Researcher: The target is a DUF4325 domain-containing protein from Pseudomonadota: MINNKITIDVSQFSEDPWGRDEQDNPISSGAAFRKQYLIEAFNQYDKVIVDFSKLQDMPDSGFLGESFVGLVKHDGFTYEEVLKKLVVLPQDEFYPITVEQIITLARDEYKRVNMQGK

The starting antibody Fv, with its heavy (HC) and light (LC) chains each numbered sequentially, is: VH: EVQLVQSGAEVKKPGSSVKVSCKASGGTFGDYIISWVRQAPGQGLEWMGGIQVKLGRTNYAQKFQGRVTITADESTSTAYMELSSLRSEDTAVYYCARRDDDGDGKIDSWGQGTLVTVSS VL: NFMLTQPHSVSESPGKTVTISCTRSSLKIVPRRVYWYQQRPGSAPTTVIYGGNKLASGVPDRFSGSIDSSSNSASLTISGLKTEDEADYYCQSIVRNPVSLVFGGGTKLTVL

In silico complex, binder last:
Amino acid sequence: MINNKITIDVSQFSEDPWGRDEQDNPISSGAAFRKQYLIEAFNQYDKVIVDFSKLQDMPDSGFLGESFVGLVKHDGFTYEEVLKKLVVLPQDEFYPITVEQIITLARDEYKRVNMQGK
Amino acid sequence: EVQLVQSGAEVKKPGSSVKVSCKASGGTFGDYIISWVRQAPGQGLEWMGGIQVKLGRTNYAQKFQGRVTITADESTSTAYMELSSLRSEDTAVYYCARRDDDGDGKIDSWGQGTLVTVSS
Amino acid sequence: NFMLTQPHSVSESPGKTVTISCTRSSLKIVPRRVYWYQQRPGSAPTTVIYGGNKLASGVPDRFSGSIDSSSNSASLTISGLKTEDEADYYCQSIVRNPVSLVFGGGTKLTVL
Repeated sequence: MINNKITIDVSQFSEDPWGRDEQDNPISSGAAFRKQYLIEAFNQYDKVIVDFSKLQDMPDSGFLGESFVGLVKHDGFTYEEVLKKLVVLPQDEFYPITVEQIITLARDEYKRVNMQGK
Repeated sequence: EVQLVQSGAEVKKPGSSVKVSCKASGGTFGDYIISWVRQAPGQGLEWMGGIQVKLGRTNYAQKFQGRVTITADESTSTAYMELSSLRSEDTAVYYCARRDDDGDGKIDSWGQGTLVTVSS
Repeated sequence: NFMLTQPHSVSESPGKTVTISCTRSSLKIVPRRVYWYQQRPGSAPTTVIYGGNKLASGVPDRFSGSIDSSSNSASLTISGLKTEDEADYYCQSIVRNPVSLVFGGGTKLTVL
């Protein structure tokens, strides 16, 4: 129906985003990116485009996990909701796949633990 | 303390393959990247490739693409590096190294090294 | 594709200070992605500096790291040199698109 989307240029947050939280990186951690940009975007839009294309290097898995899995663990979103809304740029063979793997591994671990802990 | 213990020295003929193991003790093996670095006699350190253990994702230096295969077995906390089509210039000490992908990327442990000698 | 260039060798007397440079040939040097390793003869390398300027556990504070963005280089400085500091020193950096580790050619430090 309506094309309600936002594009977040990660380079406007930081030229070198890395690390999970302020203990890793006091300036531009995954937790900081999530709190400043992602929570509001995921609440307000049907598609959230996160664009890493202007960065020299892909952020580490700690940054990516705390950014996107952190929405589920800390901010009340579901894994299905995050996977449905999130679009990662550049659309190459590395960025979208790496981010999706991080999210789906976290989802699968959550399901395994909750099924065992009935 | 995390220790990385590698398999023993090997003598190989040109054209053959070698598979070096790297067993980690301590820590959660799946949370790390295992990198492989070699050093020819009198030469510097040369990165060959690595594996993000949890994802099973490998990256190889272009020089070794097609000849190197890196694998990991979480159940035994062991990584492997296999180098095929060996040549005399592959004579080197092969190191595994563990680095954290969830932060600063620091190598916090090196294996003791495995001497591979390629001679006829 | 980039290179990290180090001097082949440096020497200095005990008690003095030495600086080993590491220059990146292309693309901007990223301070937190610079590492330094010490390797004594017959031994595996050990981490000395990570994140450009952070000391690894157990490393004396007479070791320090710095970045000079204008020359696109990093430096390892060892003050109060001791004979035990005689070793090979390697800088290393990383790119993540895809992951590739790059080592400098190494610098032999002689303490005379």

Modeller: Every structure here is a prediction, and every binding outcome is inferred from those structures rather than measured.

Researcher: What does LC Arg96Val do in the first round?

Modeller: It ranks lower than the parent, our starting design. In CDR-L3, the arginine rests against target Met58 and Asp60, and its backbone hydrogen-bonds to Asp57. With valine, the binding arrangement is uncertain. A short, branched hydrophobe may suit this acidic loop poorly, though that does not show the charge is needed.

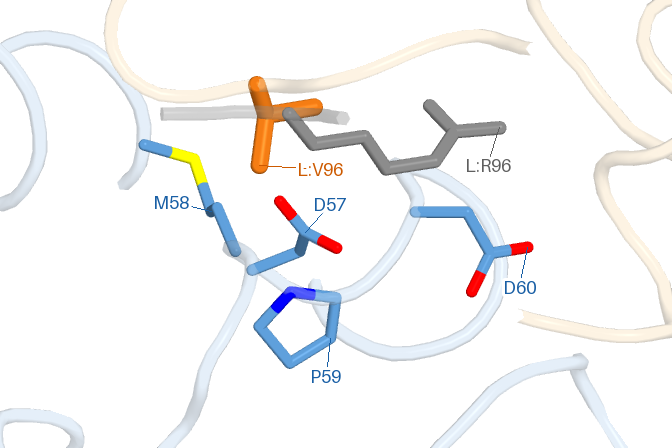
LC Arg96Val, with the old side chain in gray, the new one in orange, and target Asp57, Met58, Pro59 and Asp60 in blue. Each close-up shows one of several predicted models, with close polar atoms joined by dashes; the description keeps to bonds found in a majority of the models.

Researcher: How does HC Leu55Asp fare?

Modeller: Predicted affinity falls. This CDR-H2 leucine meets Leu105 on a target helix, whereas the aspartate variant cannot be placed reliably. A carboxylate probably pays too much for shedding water beside a nonpolar surface.

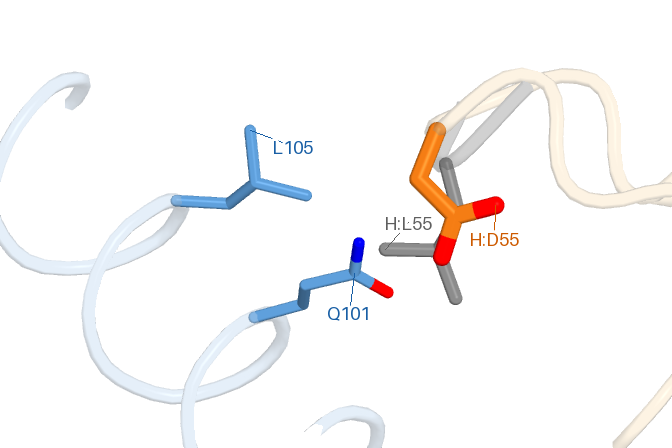
HC Leu55Asp, laid onto the parent's pose, with target Gln101 and Leu105.

Researcher: And HC Gly103Pro, in CDR-H3?

Modeller: It scores below the parent. The glycine only grazes target Trp18 and Asp60, and the proline variant has no dependable structure to compare. Proline may crowd the site or restrict a backbone shape that glycine allows.

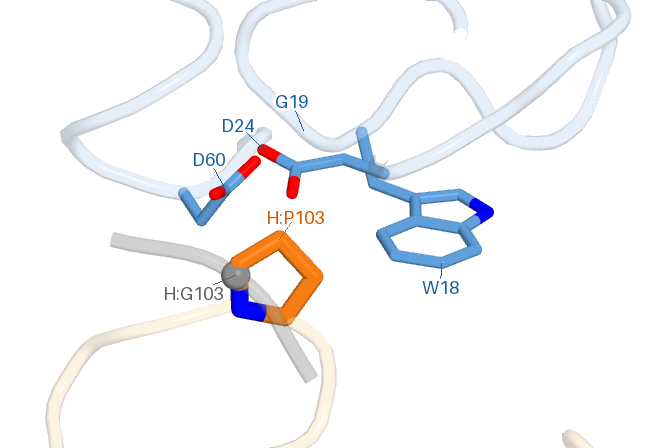
HC Gly103Pro with target Trp18, Gly19, Asp24 and Asp60.

Researcher: What about HC Asp101Arg, in the same loop?

Modeller: That change is predicted to impair binding. The aspartate hydrogen-bonds to target Ser61 through both backbone and side chain. The arginine complex is too uncertain to read, but a long, positive donor is presumably a poor substitute for a short acceptor facing a serine.

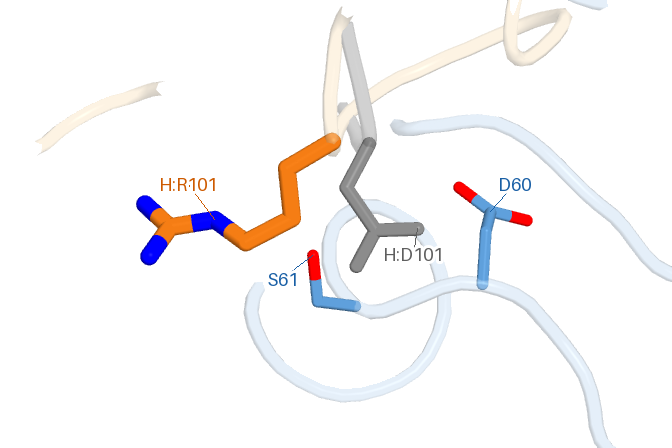
HC Asp101Arg, laid onto the parent's pose, with target Asp60 and Ser61.

Researcher: What happens with LC Leu27Gly?

Modeller: The ranking is about the same, so the parent stays. The CDR-L1 leucine lies against target Gln56, which glycine hardly reaches. HC Asp102 also loses its hydrogen bonds to target Ser61 and Gly62, suggesting that neither those bonds nor the leucine contact contributes much.

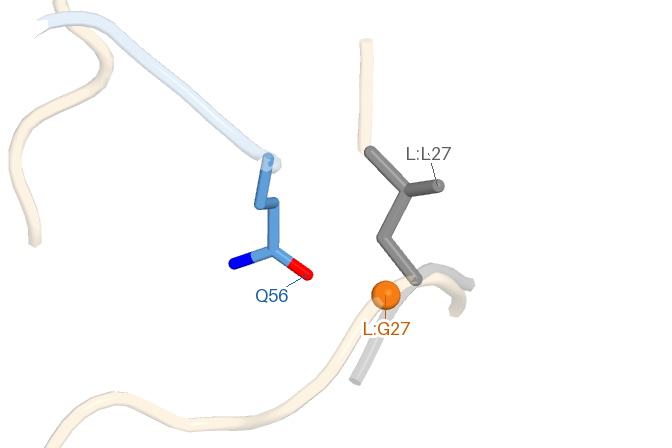
LC Leu27Gly with target Gln56.

Researcher: How about LC Pro98His?

Modeller: Predicted affinity rises sharply, and this becomes the parent. The CDR-L3 proline touches target Phe94, while histidine sits against Asp60, where a polar ring plausibly fits well. Backbone-to-backbone hydrogen bonds appear between HC Asp101 and target Ser61, and between LC Arg96 and target Met58. LC Asn97 takes up the contact with target Phe94.

Meanwhile, HC Asp102 loses its bonds to target Ser61 and Gly62, and LC Arg96 its packing against target Met58. The benefit may come from this wider resettling as much as from the ring itself.

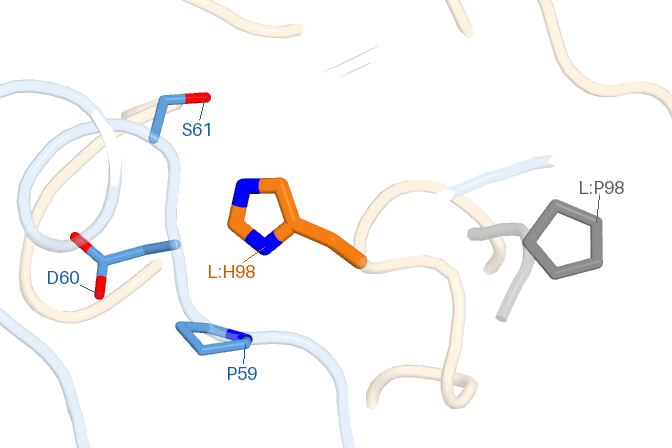
LC Pro98His, with the old binder laid onto the new pose, and target Pro59, Asp60 and Ser61.

Researcher: Where does HC Leu55Tyr rank?

Modeller: About level with the parent, so leucine is kept. In this parent the leucine leans on target Gln101, and tyrosine extends that contact to Ile102 and Leu105. The helix seems to accept a larger ring without rewarding the extra coverage.

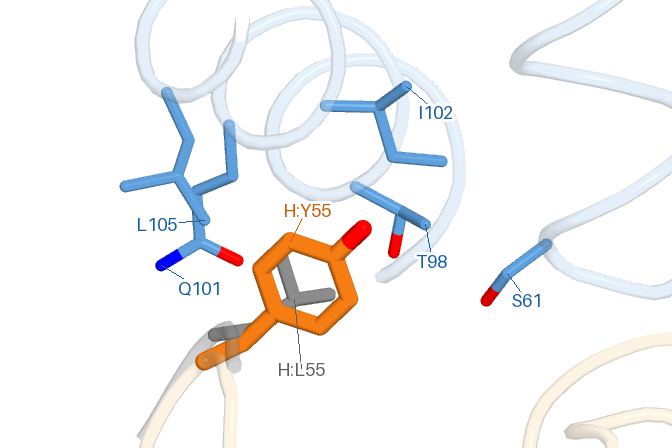
HC Leu55Tyr with target Ser61, Thr98, Gln101, Ile102 and Leu105.

Researcher: And LC Ile94Leu?

Modeller: Predicted binding is essentially unchanged, and the parent stands. This CDR-L3 isoleucine only brushes target Asp57, and leucine makes no consistent contact. Exchanging similar hydrophobes at the margin apparently matters little.

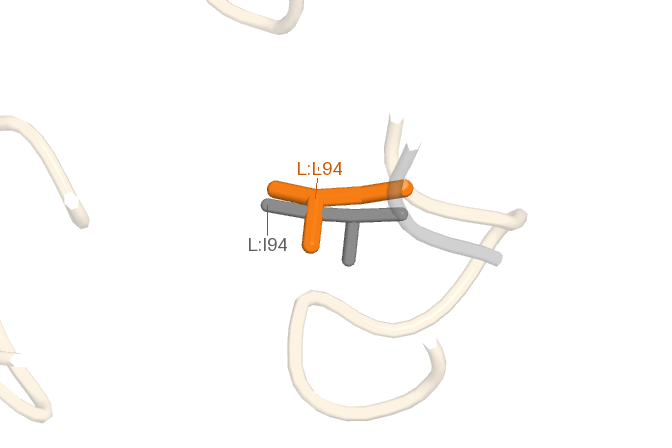
LC Ile94Leu, with no target residue close enough to draw.

Researcher: What does LC Arg33His do?

Modeller: It is predicted to bind worse. The CDR-L1 arginine lies along target Asp57, forms a salt bridge with it and hydrogen-bonds to the Met58 backbone. Histidine still touches Asp57 and hydrogen-bonds to it, but loses the bridge and the backbone bond. Being shorter and mostly neutral, it probably lacks the reach and charge this loop favors.

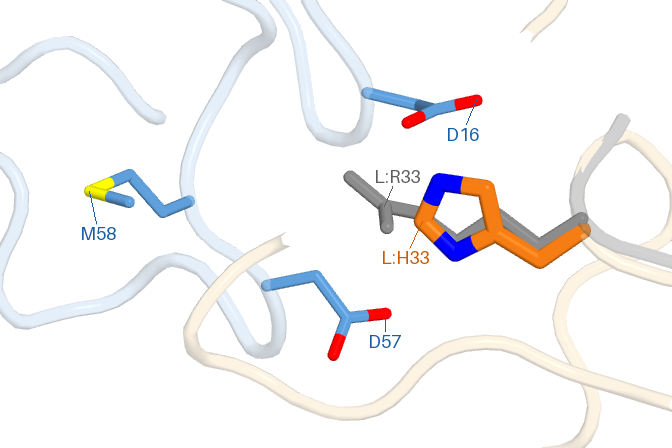
LC Arg33His with target Asp16, Asp57 and Met58.

Researcher: How does the round with HC Asp102Ser go?

Modeller: It scores far above the parent and is carried forward alongside LC His98. The aspartate makes a salt bridge with target Arg20 and presses against helical Ser61 and Gly62. Serine gives up the bridge and hydrogen-bonds to the Gly62 backbone. A small, neutral hydroxyl may be easier to bury here, particularly near the target's acidic Asp60. A salt bridge is not always worth the charge it requires.

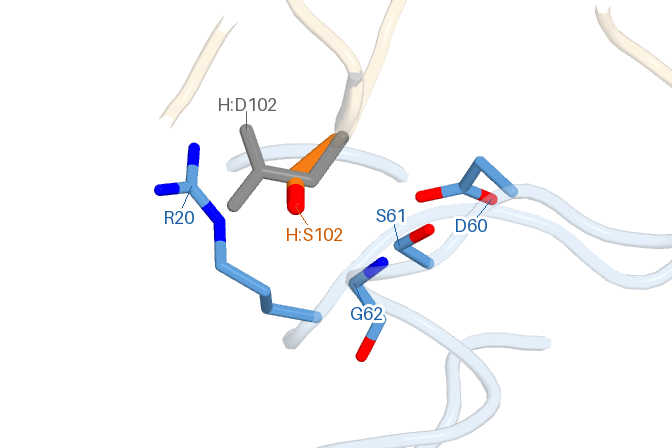
HC Asp102Ser with target Arg20, Asp60, Ser61 and Gly62.

Researcher: What about LC Val95Gly?

Modeller: It ranks higher and joins the two retained changes in the new parent. Valine and glycine both make only glancing contact with target Asp57, and LC Arg32 loses its packing against target Asp16. The contacts do not explain the gain, though glycine might let CDR-L3 relax.

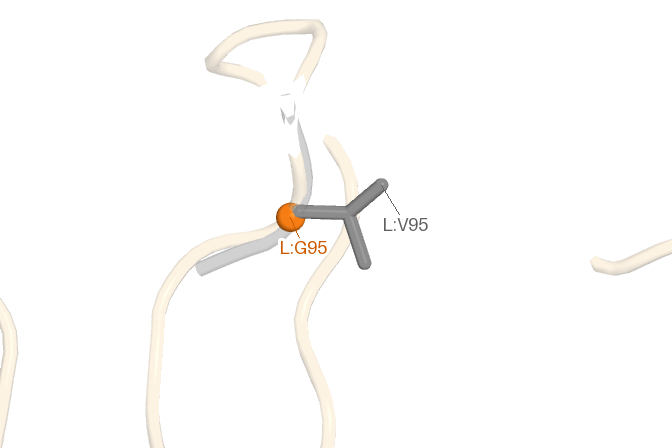
LC Val95Gly, with no target residue near enough to show.

Researcher: And HC Gly103Leu?

Modeller: Predicted affinity falls steeply. In this parent the glycine backbone hydrogen-bonds to target Asp60, while leucine contacts Asp24 instead. Hydrogen bonds also disappear from HC Gln52 to target Ser61, HC Arg57 to target Glu93, and HC Ser102 to target Gly62. New contacts from HC Leu55 to target Leu105 and HC Arg57 to target Thr98 do not compensate. Together with the proline result, this suggests CDR-H3 needs glycine's small size or flexibility to seat itself.

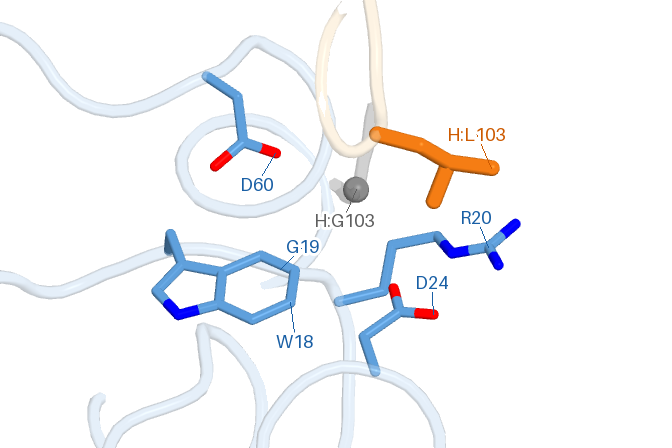
HC Gly103Leu with target Trp18, Gly19, Arg20, Asp24 and Asp60.

Researcher: What happens with LC Arg96Tyr?

Modeller: It roughly ties with the parent, so arginine stays. Arginine's hydrogen bond to the target Gln56 backbone gives way to tyrosine resting against that residue, and the backbone pairing with target Met58 survives. Charge therefore seems dispensable. Valine's shortness or branching may explain its lower rank, although that comparison involves a different parent.

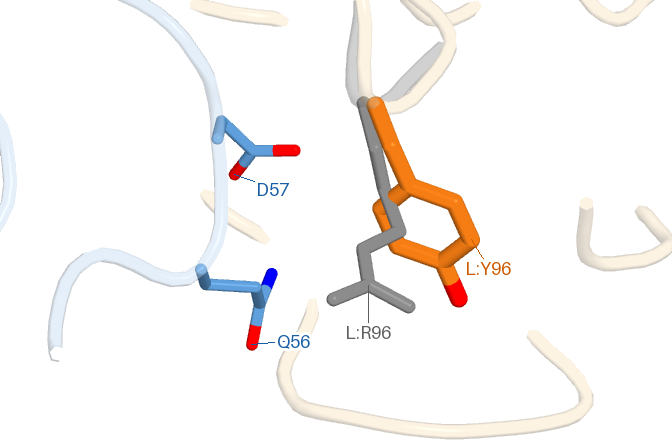
LC Arg96Tyr with target Gln56 and Asp57.

Researcher: How does HC Leu55Asn fare?

Modeller: It ranks lower. Leucine fits against target Gln101 and Ile102, with a backbone hydrogen bond to Gln101, whereas asparagine only skims Gln101 and Leu105. HC Arg57 gains a bond to target Thr98, but HC Ser102 and HC Gly103 lose theirs to target Gly62 and Asp60. Given the aspartate and tyrosine results, this helix appears to prefer a substantial nonpolar surface.

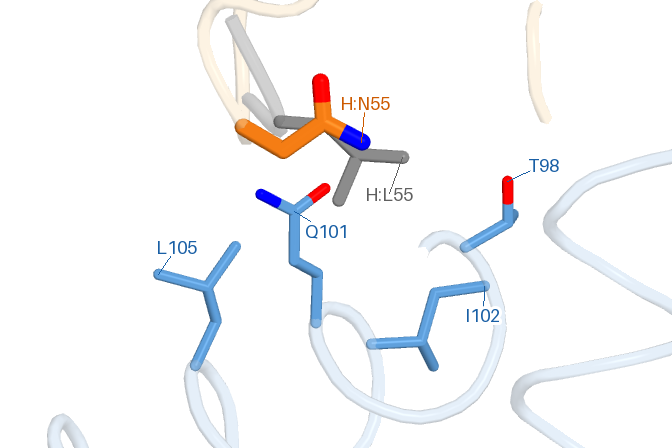
HC Leu55Asn with target Thr98, Gln101, Ile102 and Leu105.

Researcher: Which design ranks highest overall?

Modeller: The one combining LC Pro98His, HC Asp102Ser and LC Val95Gly. It is predicted to bind far better than the start, and its interface is modelled with confidence: VH: EVQLVQSGAEVKKPGSSVKVSCKASGGTFGDYIISWVRQAPGQGLEWMGGIQVKLGRTNYAQKFQGRVTITADESTSTAYMELSSLRSEDTAVYYCARRDDSGDGKIDSWGQGTLVTVSS VL: NFMLTQPHSVSESPGKTVTISCTRSSLKIVPRRVYWYQQRPGSAPTTVIYGGNKLASGVPDRFSGSIDSSSNSASLTISGLKTEDEADYYCQSIGRNHVSLVFGGGTKLTVL

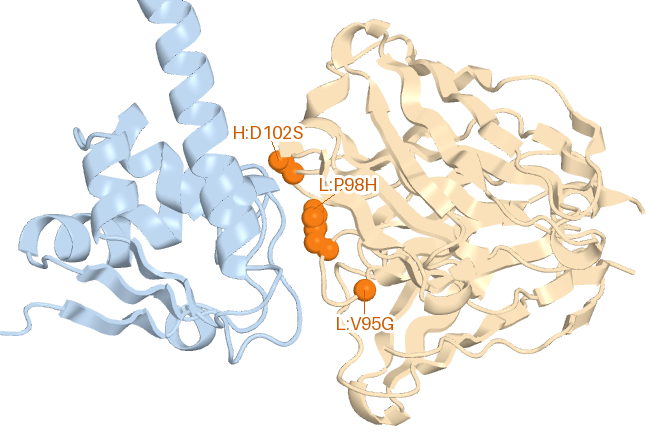
The whole final complex, with the target in pale blue, the binder in pale orange and side chains that differ from the start as orange spheres.

Researcher: What does this target want from a binder?

Modeller: The predictions favor a close fit along the target stretch from Gln56 to Gly62. In CDR-H3, that means HC Asp101 bonding to target Ser61, a small hydroxyl at HC position 102 for target Gly62, and HC Gly103 offering its backbone to target Asp60. In CDR-L3, they favor LC His98 against target Asp60, glycine at LC position 95, and arginine or tyrosine at LC position 96, whose backbone pairs with target Met58.

The target's acidic loops are met by positive side chains: LC Lys28 at Glu15, LC Arg32 at Asp16, and LC Arg33 at Asp16 and Asp57, though only LC Arg33 is tested by a change. The target helix bearing Gln101 and Ile102 suits leucine or tyrosine at HC position 55.

The predictions argue against short polar residues at HC position 55, arginine at HC 101, proline or bulk at HC 103, histidine at LC 33 and valine at LC 96.